# Refining a nanobody against an HPr family phosphocarrier protein

The target is an HPr family phosphocarrier protein, or one domain of it. Its binding site centres on a helix with exposed acidic side chains, flanked by loops.

Target sequence: MRFILDERRFGLVSFPRPKGRTRIPLEPLQGALEATLGVRFEIKRERLFGPKILSFMYMGERVKLRLQDSGDAQIDLGAVDDDVREIILEHIRQSHDFEAL

Starting nanobody: QVQLVESGGGLVQAGGSLRLSCAASGFTVSDYHGHWYRQAPGKEREWVAAIIKRTGKTHYADSVKGRFTISRDNAKNTVYLQMNSLKPEDTAVYYCNVNTLRGDGRFYHYWGQGTQVTVSS

This is the structural model for those sequences.
Amino acid sequence: MRFILDERRFGLVSFPRPKGRTRIPLEPLQGALEATLGVRFEIKRERLFGPKILSFMYMGERVKLRLQDSGDAQIDLGAVDDDVREIILEHIRQSHDFEAL
Amino acid sequence: QVQLVESGGGLVQAGGSLRLSCAASGFTVSDYHGHWYRQAPGKEREWVAAIIKRTGKTHYADSVKGRFTISRDNAKNTVYLQMNSLKPEDTAVYYCNVNTLRGDGRFYHYWGQGTQVTVSS
């Protein structure tokens, strides 16, 4: 499955939900990101009975994957070191699993 | 042809030091982000350190900060990992990797075959 890559907002990488779906298929997206970046997602609750948080570690930075109310998914790289952010973007941009908007 | 060759691994006592080398041929190593990864038996591959293309800015995993130093010698087209104060938990196969998105829009990446580091207690 090929995901649309939306980088139009600085430091935000969005993956729009496909046409005809109410939300992005999250597990395939996680798999594509894991293969692209060579990472594993971790699932943890921030507190007892709180929401599950999807995240991975890349070059010492924690990156969270969030499902938005729109059904899109997003990673926020705004607080990530500039070099690390660019390397993440370079890997995602080259992957056959992603297509630029 | 394009190649990365790691060397410098071996058996060392805890508290000791080793220097790993990653010699590149067929391309200019400073045009690429350089990385060291390691993989211990039964564990997933772990990122260790990076040196940023051209600028040489360095980044380290928390587990190795203050003990390991990544560096680059452009004249020798080689990336190094100086490992000091070695611990048994540093035992792993160490892999060199380089990558960059080039101006032609193509992504280039290369891996070495690895070098074994064994730290005895």
């Amino acid at each position: 499955m090929r995901f649309i890559l939306d980088e139009r907002r600085f430091g935000l990488v969005s993956f729009p939900r496909p046409k005809g779906r109410t939300r992005i298929p999250l597990e395939p997206l996680q798999g594509a990101l894991e293969a692209t970046l060579g990472v594993r997602f971790e699932i943890k609750r921030e507190r007892l009975f709180g929401p599950k948080i999807l995240s991975f570690m890349y070059m010492g930075e924690r990156v969270k994957l969030r499902l938005q109310d729109s059904g899109d998914a997003q990673i926020d790289l705004g607080a990530v070191d500039d070099d690390v952010r660019e390397i993440i973007l370079e890997h995602i941009r080259q992957s056959h699993d992603f297509e630029a908007l | 042809q394009v190649q990365l060759v790691e060397s410098g691994g071996g058996l060392v006592q805890a508290g000791g030091s080793l220097r790993l080398s990653c010699a590149a041929s067929g391309f200019t190593v400073s045009d690429y982000h350089g990385h060291w990864y390691r993989q211990a038996p039964g564990k997933e591959r772990e990122w260790v350190a990076a040196i940023i293309k051209r600028t040489g800015k360095t980044h380290y995993a928390d587990s190795v900060k203050g003990r390991f130093t990544i560096s680059r010698d452009n004249a020798k087209n080689t990336v190094y990992l100086q490992m000091n104060s070695l611990k048994p938990e540093d035992t792993a196969v160490y892999y060199c990797n380089v990558n960059t998105l080039r101006g032609d829009g193509r992504f280039y990446h290369y891996w070495g075959q690895g070098t074994q580091v064994t730290v005895s207690s």

All structures and outcomes here are model predictions, so experiments might show something different. Residues are numbered sequentially along each chain, not by an antibody scheme.

Initially, the binder's His33 and Lys53 form a hydrogen bond and a salt bridge, respectively, with target Glu90. Binder His35, Trp47 and His59 gather around target Met59. Each step modifies the current lead, the best design so far, and its replacements are kept only if predicted binding improves.

## Step 1: I52R + L101F + F107Y

In the binder's CDR2 loop, Ile52 touches target Asp83. In CDR3, Leu101 meets target Glu90, and Phe107 covers target Glu90, His91 and Gln94. Enlarging all three is predicted to impair binding severely. No reliable pose emerges, so the cause is unclear.

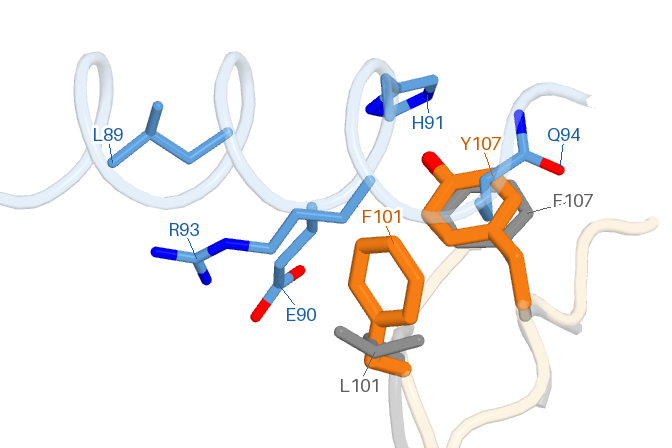
F107Y and L101F are overlaid on the earlier pose near target Glu90, His91 and Gln94, with old side chains gray, new ones orange and target residues blue. The close-ups each come from a single predicted structure, whose polar contacts are dashed; the discussion ignores those that don't recur across predictions.

## Step 2: F107W

Binder Phe107, lying against the target helix, alone becomes tryptophan. Predicted binding improves, making this the current lead. Trp107 touches the same residues, and its broader ring probably covers them better, outweighing the loss of the binder's polar bonds to target Glu90.

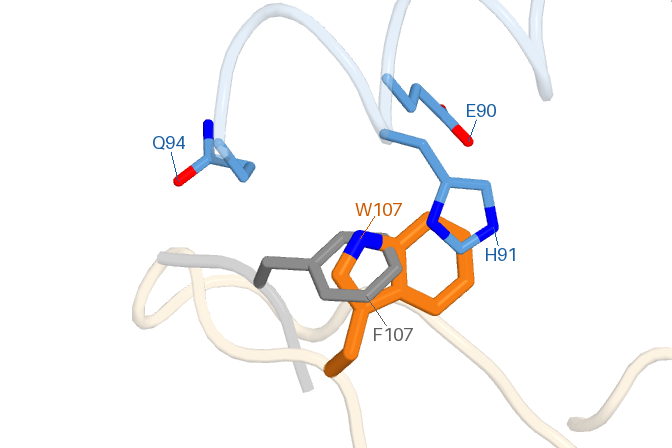
F107W is shown with target Glu90, His91 and Gln94.

## Step 3: N99L

Leucine replaces CDR3 Asn99, which has no consistent target partner. This is predicted to impair binding greatly. Leu99 reaches target His91 while binder Leu101 leaves target Glu90, suggesting that in this pose leucine disturbs the loop's packing.

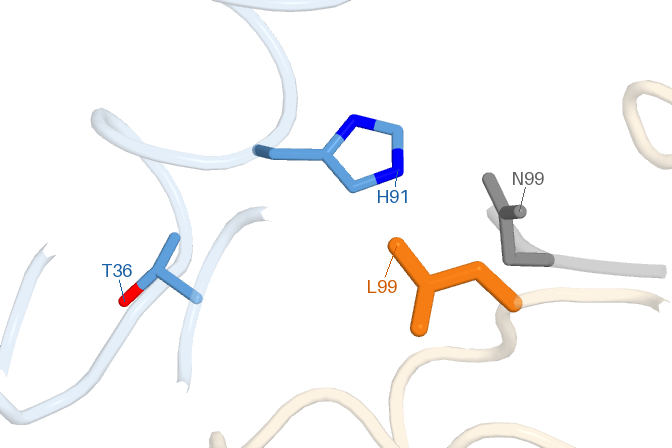
N99L appears near target Thr36 and His91, with the old binder overlaid on the new pose.

## Step 4: W107L

Binder Trp107, spanning target Glu90, His91 and Gln94, becomes leucine. Modelled binding is impaired. Leu107 keeps those partners but presumably offers them less surface than the indole ring does.

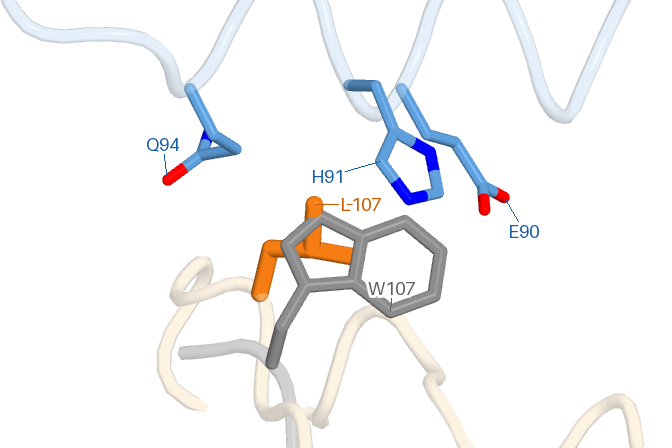
W107L is shown beside target Glu90, His91 and Gln94.

## Step 5: L101A + G105S

Binder Leu101 rests on target Glu90, and binder Gly105 grazes target Gln94. Their replacement is predicted to impair binding. Ala101 touches both target residues and Ser105 gains a backbone hydrogen bond with the glutamine, but binder Trp107 loses the glutamate, which may cost more.

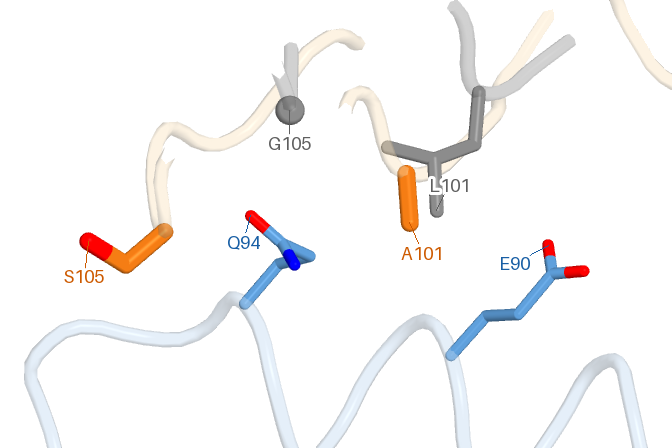
L101A and G105S appear with target Glu90 and Gln94.

## Step 6: K57L + G105E

Binder Lys57, which pairs with target Asp81 and touches Asp83, becomes leucine, while Gly105, near target Gln94, becomes glutamate. The prediction is sharply impaired binding, with no dependable pose. A more negative binder plausibly suits this acidic site poorly.

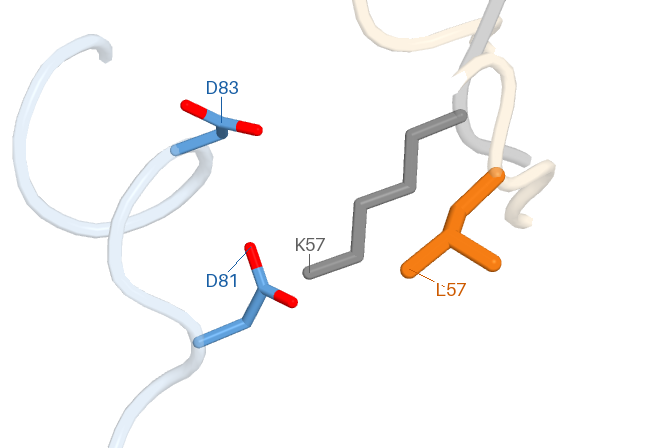
K57L is shown with target Asp81 and Asp83.

## Step 7: I52Y

Tyrosine replaces binder Ile52, which lies against target Asp83. This alone is predicted to impair binding severely. The binder cannot be placed with confidence, perhaps because a larger side chain crowds this position.

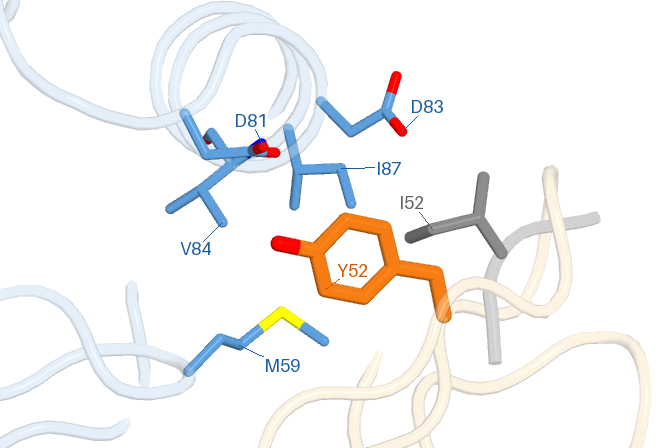
I52Y appears among target Met59, Asp81, Asp83, Val84 and Ile87.

## Step 8: L101N + G105D

Binder Leu101 and Gly105, next to target Glu90 and Gln94 respectively, receive polar side chains. Predicted binding is greatly impaired. The pose moves, Asn101 only brushes target Gln94, and Asp105 makes a backbone hydrogen bond with target His96. Losing the leucine's packing and binder Lys57's salt bridge may outweigh the added polar bonds.

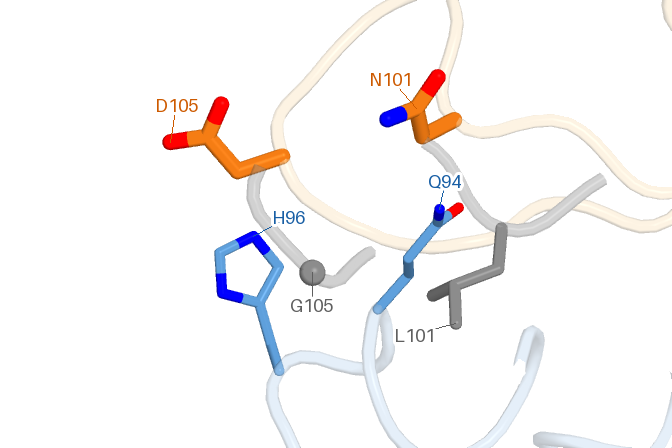
L101N and G105D appear near target Gln94 and His96, with the old binder overlaid on the new pose.

## Step 9: K57R + N99L + H109Q

Binder Lys57 pairs with target Asp81, whereas binder Asn99 and His109 lack stable partners. Together, their replacements are predicted to impair binding. In an altered pose, Arg57 pairs with target Asp83, Leu99 meets target His91, and Gln109 stays free. Binder Leu101 again leaves target Glu90, a possible cause.

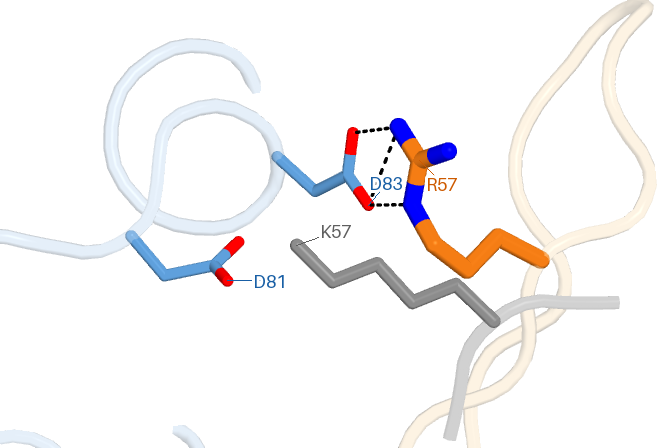
K57R is shown with target Asp81 and Asp83.

## Step 10: K57R + H109Q

The same replacements of the binder's salt-bridging Lys57 and unengaged His109 now leave Asn99 intact. The pair is predicted to improve binding and joins F107W in the current lead.

Arg57 bridges to target Asp83, and Gln109 skims target His91. Binder His33 and Lys53 regain their bonds to target Glu90, and binder Leu101 reaches target Arg93, all of which may help. Neither replacement can be credited alone, but the comparison identifies N99L as the liability in step 9.

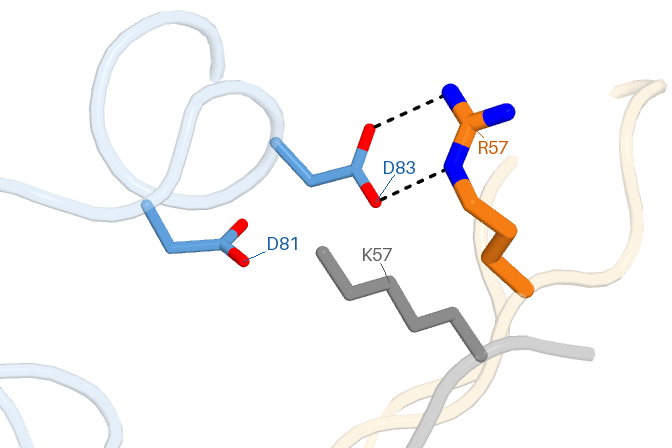
K57R appears beside target Asp81 and Asp83.

## Step 11: G34M + R57P + N99L

In the binder, CDR1 Gly34 has no regular target contact, Arg57 pairs with target Asp83, and Asn99 now grazes target His91. Replacing all three improves predicted binding, and the variant becomes the current lead.

The binder repositions, placing Leu99 against target Leu37 and Gly38, and Ile52 against target Ile87. Met34 remains off the interface, Pro57 scarcely reaches target Asp83, and framework Glu44 loses its salt bridge to target Arg40. Methionine or proline may reshape the loops so that the previously unfavorable leucine finds a nonpolar partner.

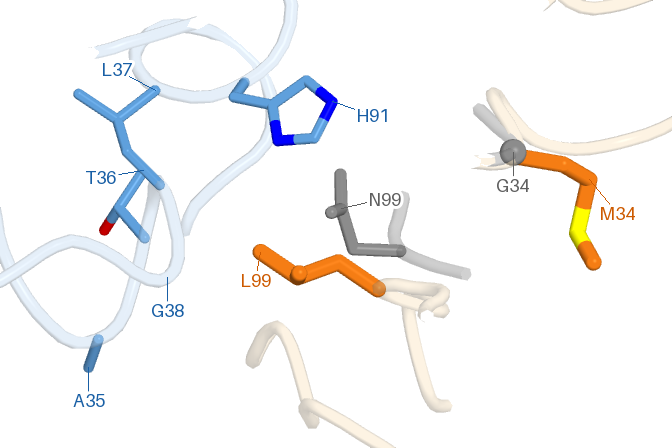
N99L and G34M appear with target Leu37, Gly38 and His91, with the old binder overlaid on the new pose.

## Step 12: H33N

CDR1 His33 touches target Ile87 and hydrogen-bonds to target Glu90. Asparagine leaves predicted binding essentially unchanged and is not kept. Asn33 only brushes target Ile87 and His91, so the histidine's contacts seem dispensable here.

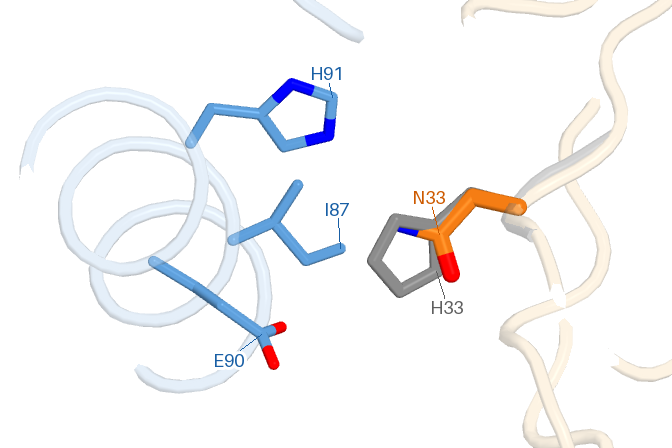
H33N is shown with target Ile87, Glu90 and His91.

## Step 13: P57A + L99I + R106Y

Binder Pro57 grazes target Asp83, Leu99 covers target Leu37 and Gly38, and Arg106 pairs with target Asp97. The combined change is predicted to impair binding. Ala57 loses contact, Ile99 retains only target Leu37, and Tyr106 lies against target His96 and Asp97. Reduced packing or the missing salt bridge could be responsible.

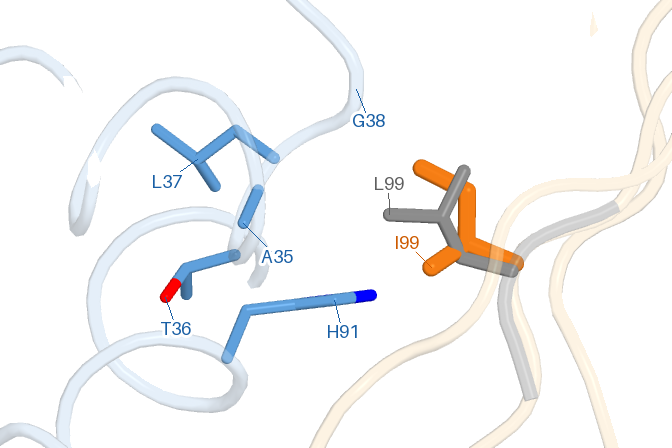
L99I appears near target Thr36, Leu37, Gly38 and His91.

## Step 14: L99T + W107Q

Binder Leu99 sits on target Leu37 and Gly38. Binder Trp107 now contacts target Thr36, His91, Gln94 and Ser95, and hydrogen-bonds to that histidine's backbone. Making both smaller and polar is predicted to impair binding severely. Thr99 moves to target His91, with which Gln107 forms hydrogen bonds, but these apparently cannot replace the nonpolar surface.

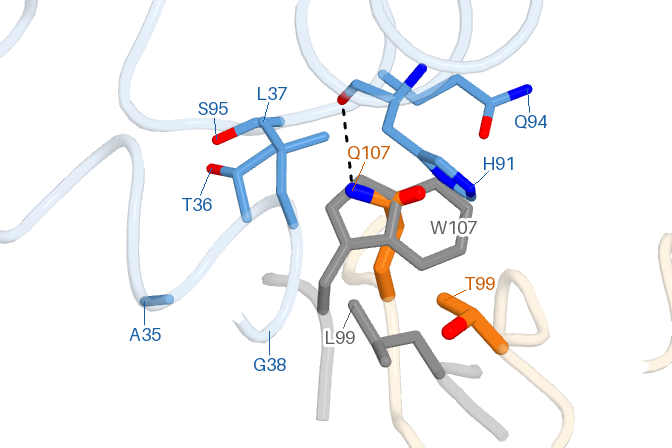
W107Q and L99T are shown with target Leu37, Gly38, His91 and Gln94.

## Step 15: I52R + K53H + W107N

Binder Ile52 touches target Asp83 and Ile87, Lys53 pairs with target Glu90, and Trp107 spans two target helices. Modelled binding is impaired by their replacement. Arg52 meets target Glu86 and Ile87, His53 hydrogen-bonds to target Glu90, and Asn107 bonds to target His91 and the Thr36 backbone. The lost ring and salt bridge probably matter more.

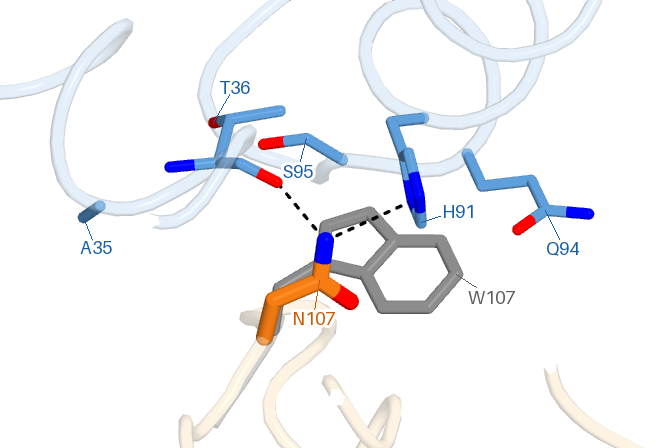
W107N appears among target Thr36, His91, Gln94 and Ser95.

## Step 16: D104T

CDR3 Asp104, in slight contact with target His96, becomes threonine. Little change in binding is predicted, so the current lead stands. Thr104 is equally peripheral, which likely explains the tolerance.

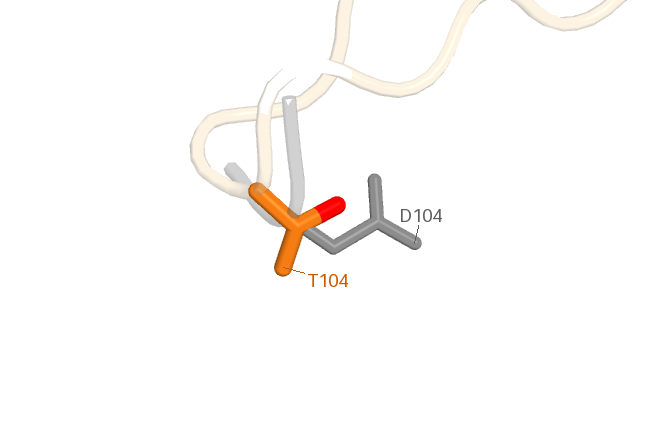
D104T is shown with no target residue near enough to draw.

## Step 17: G105V + W107I

Binder Gly105 shares a backbone-to-backbone hydrogen bond with target His96, beside the patch under binder Trp107. Branched side chains at both positions are predicted to impair binding. Val105 loses that bond, Ile107 misses target Gln94, and binder Arg106 parts from target Asp97, suggesting a less closely seated CDR3.

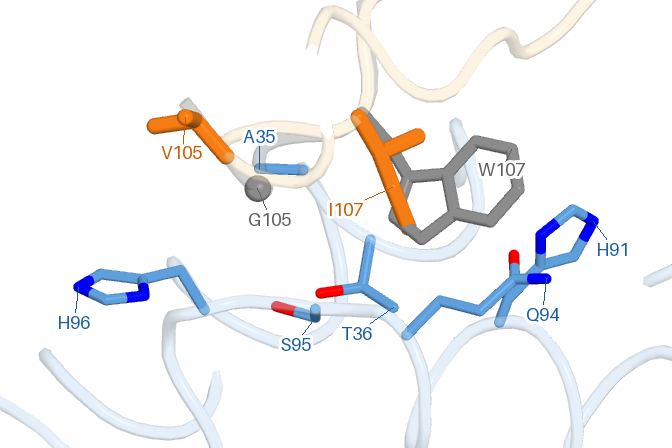
W107I and G105V appear with target Thr36, His91, Gln94 and His96.

## The resulting design

The best design comes from step 11 and carries G34M + K57P + N99L + F107W + H109Q. It has a confidently modelled interface and is predicted to bind far better than the starting nanobody.

Final sequence: QVQLVESGGGLVQAGGSLRLSCAASGFTVSDYHMHWYRQAPGKEREWVAAIIKRTGPTHYADSVKGRFTISRDNAKNTVYLQMNSLKPEDTAVYYCNVLTLRGDGRWYQYWGQGTQVTVSS

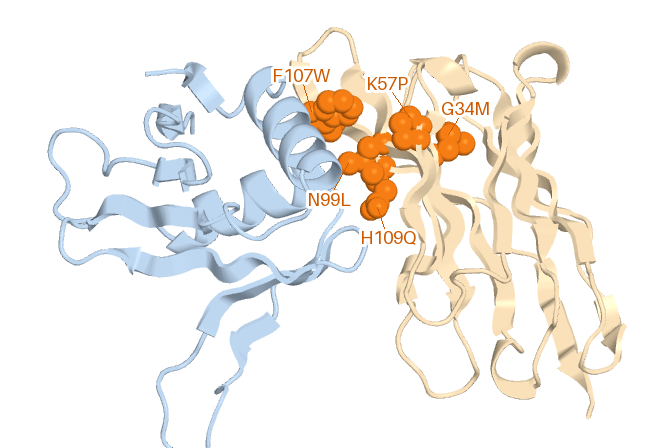
The final complex shows the target in pale blue, the binder in pale orange and the changed side chains as orange spheres.

## What this target wants

The predictions favor a large aromatic side chain at binder position 107, where tryptophan covers target Thr36, His91, Gln94 and Ser95. They favor leucine at 99, against target Leu37 and Gly38, but only in the pose seen with binder Met34 and Pro57.

Around this core, the preferred binder keeps compact, nonpolar Ile52 against target Asp83 and Ile87, and its ring side chains around target Met59. Combined replacements also suggest keeping positive charges at binder 53 and 106, facing target Glu90 and Asp97, along with binder Leu101 and Gly105.

The predictions disfavor bulk at binder position 52, smaller side chains at 107 and, tentatively, acidic ones at 105. New hydrogen bonds do not appear to repay lost packing at the core of this interface.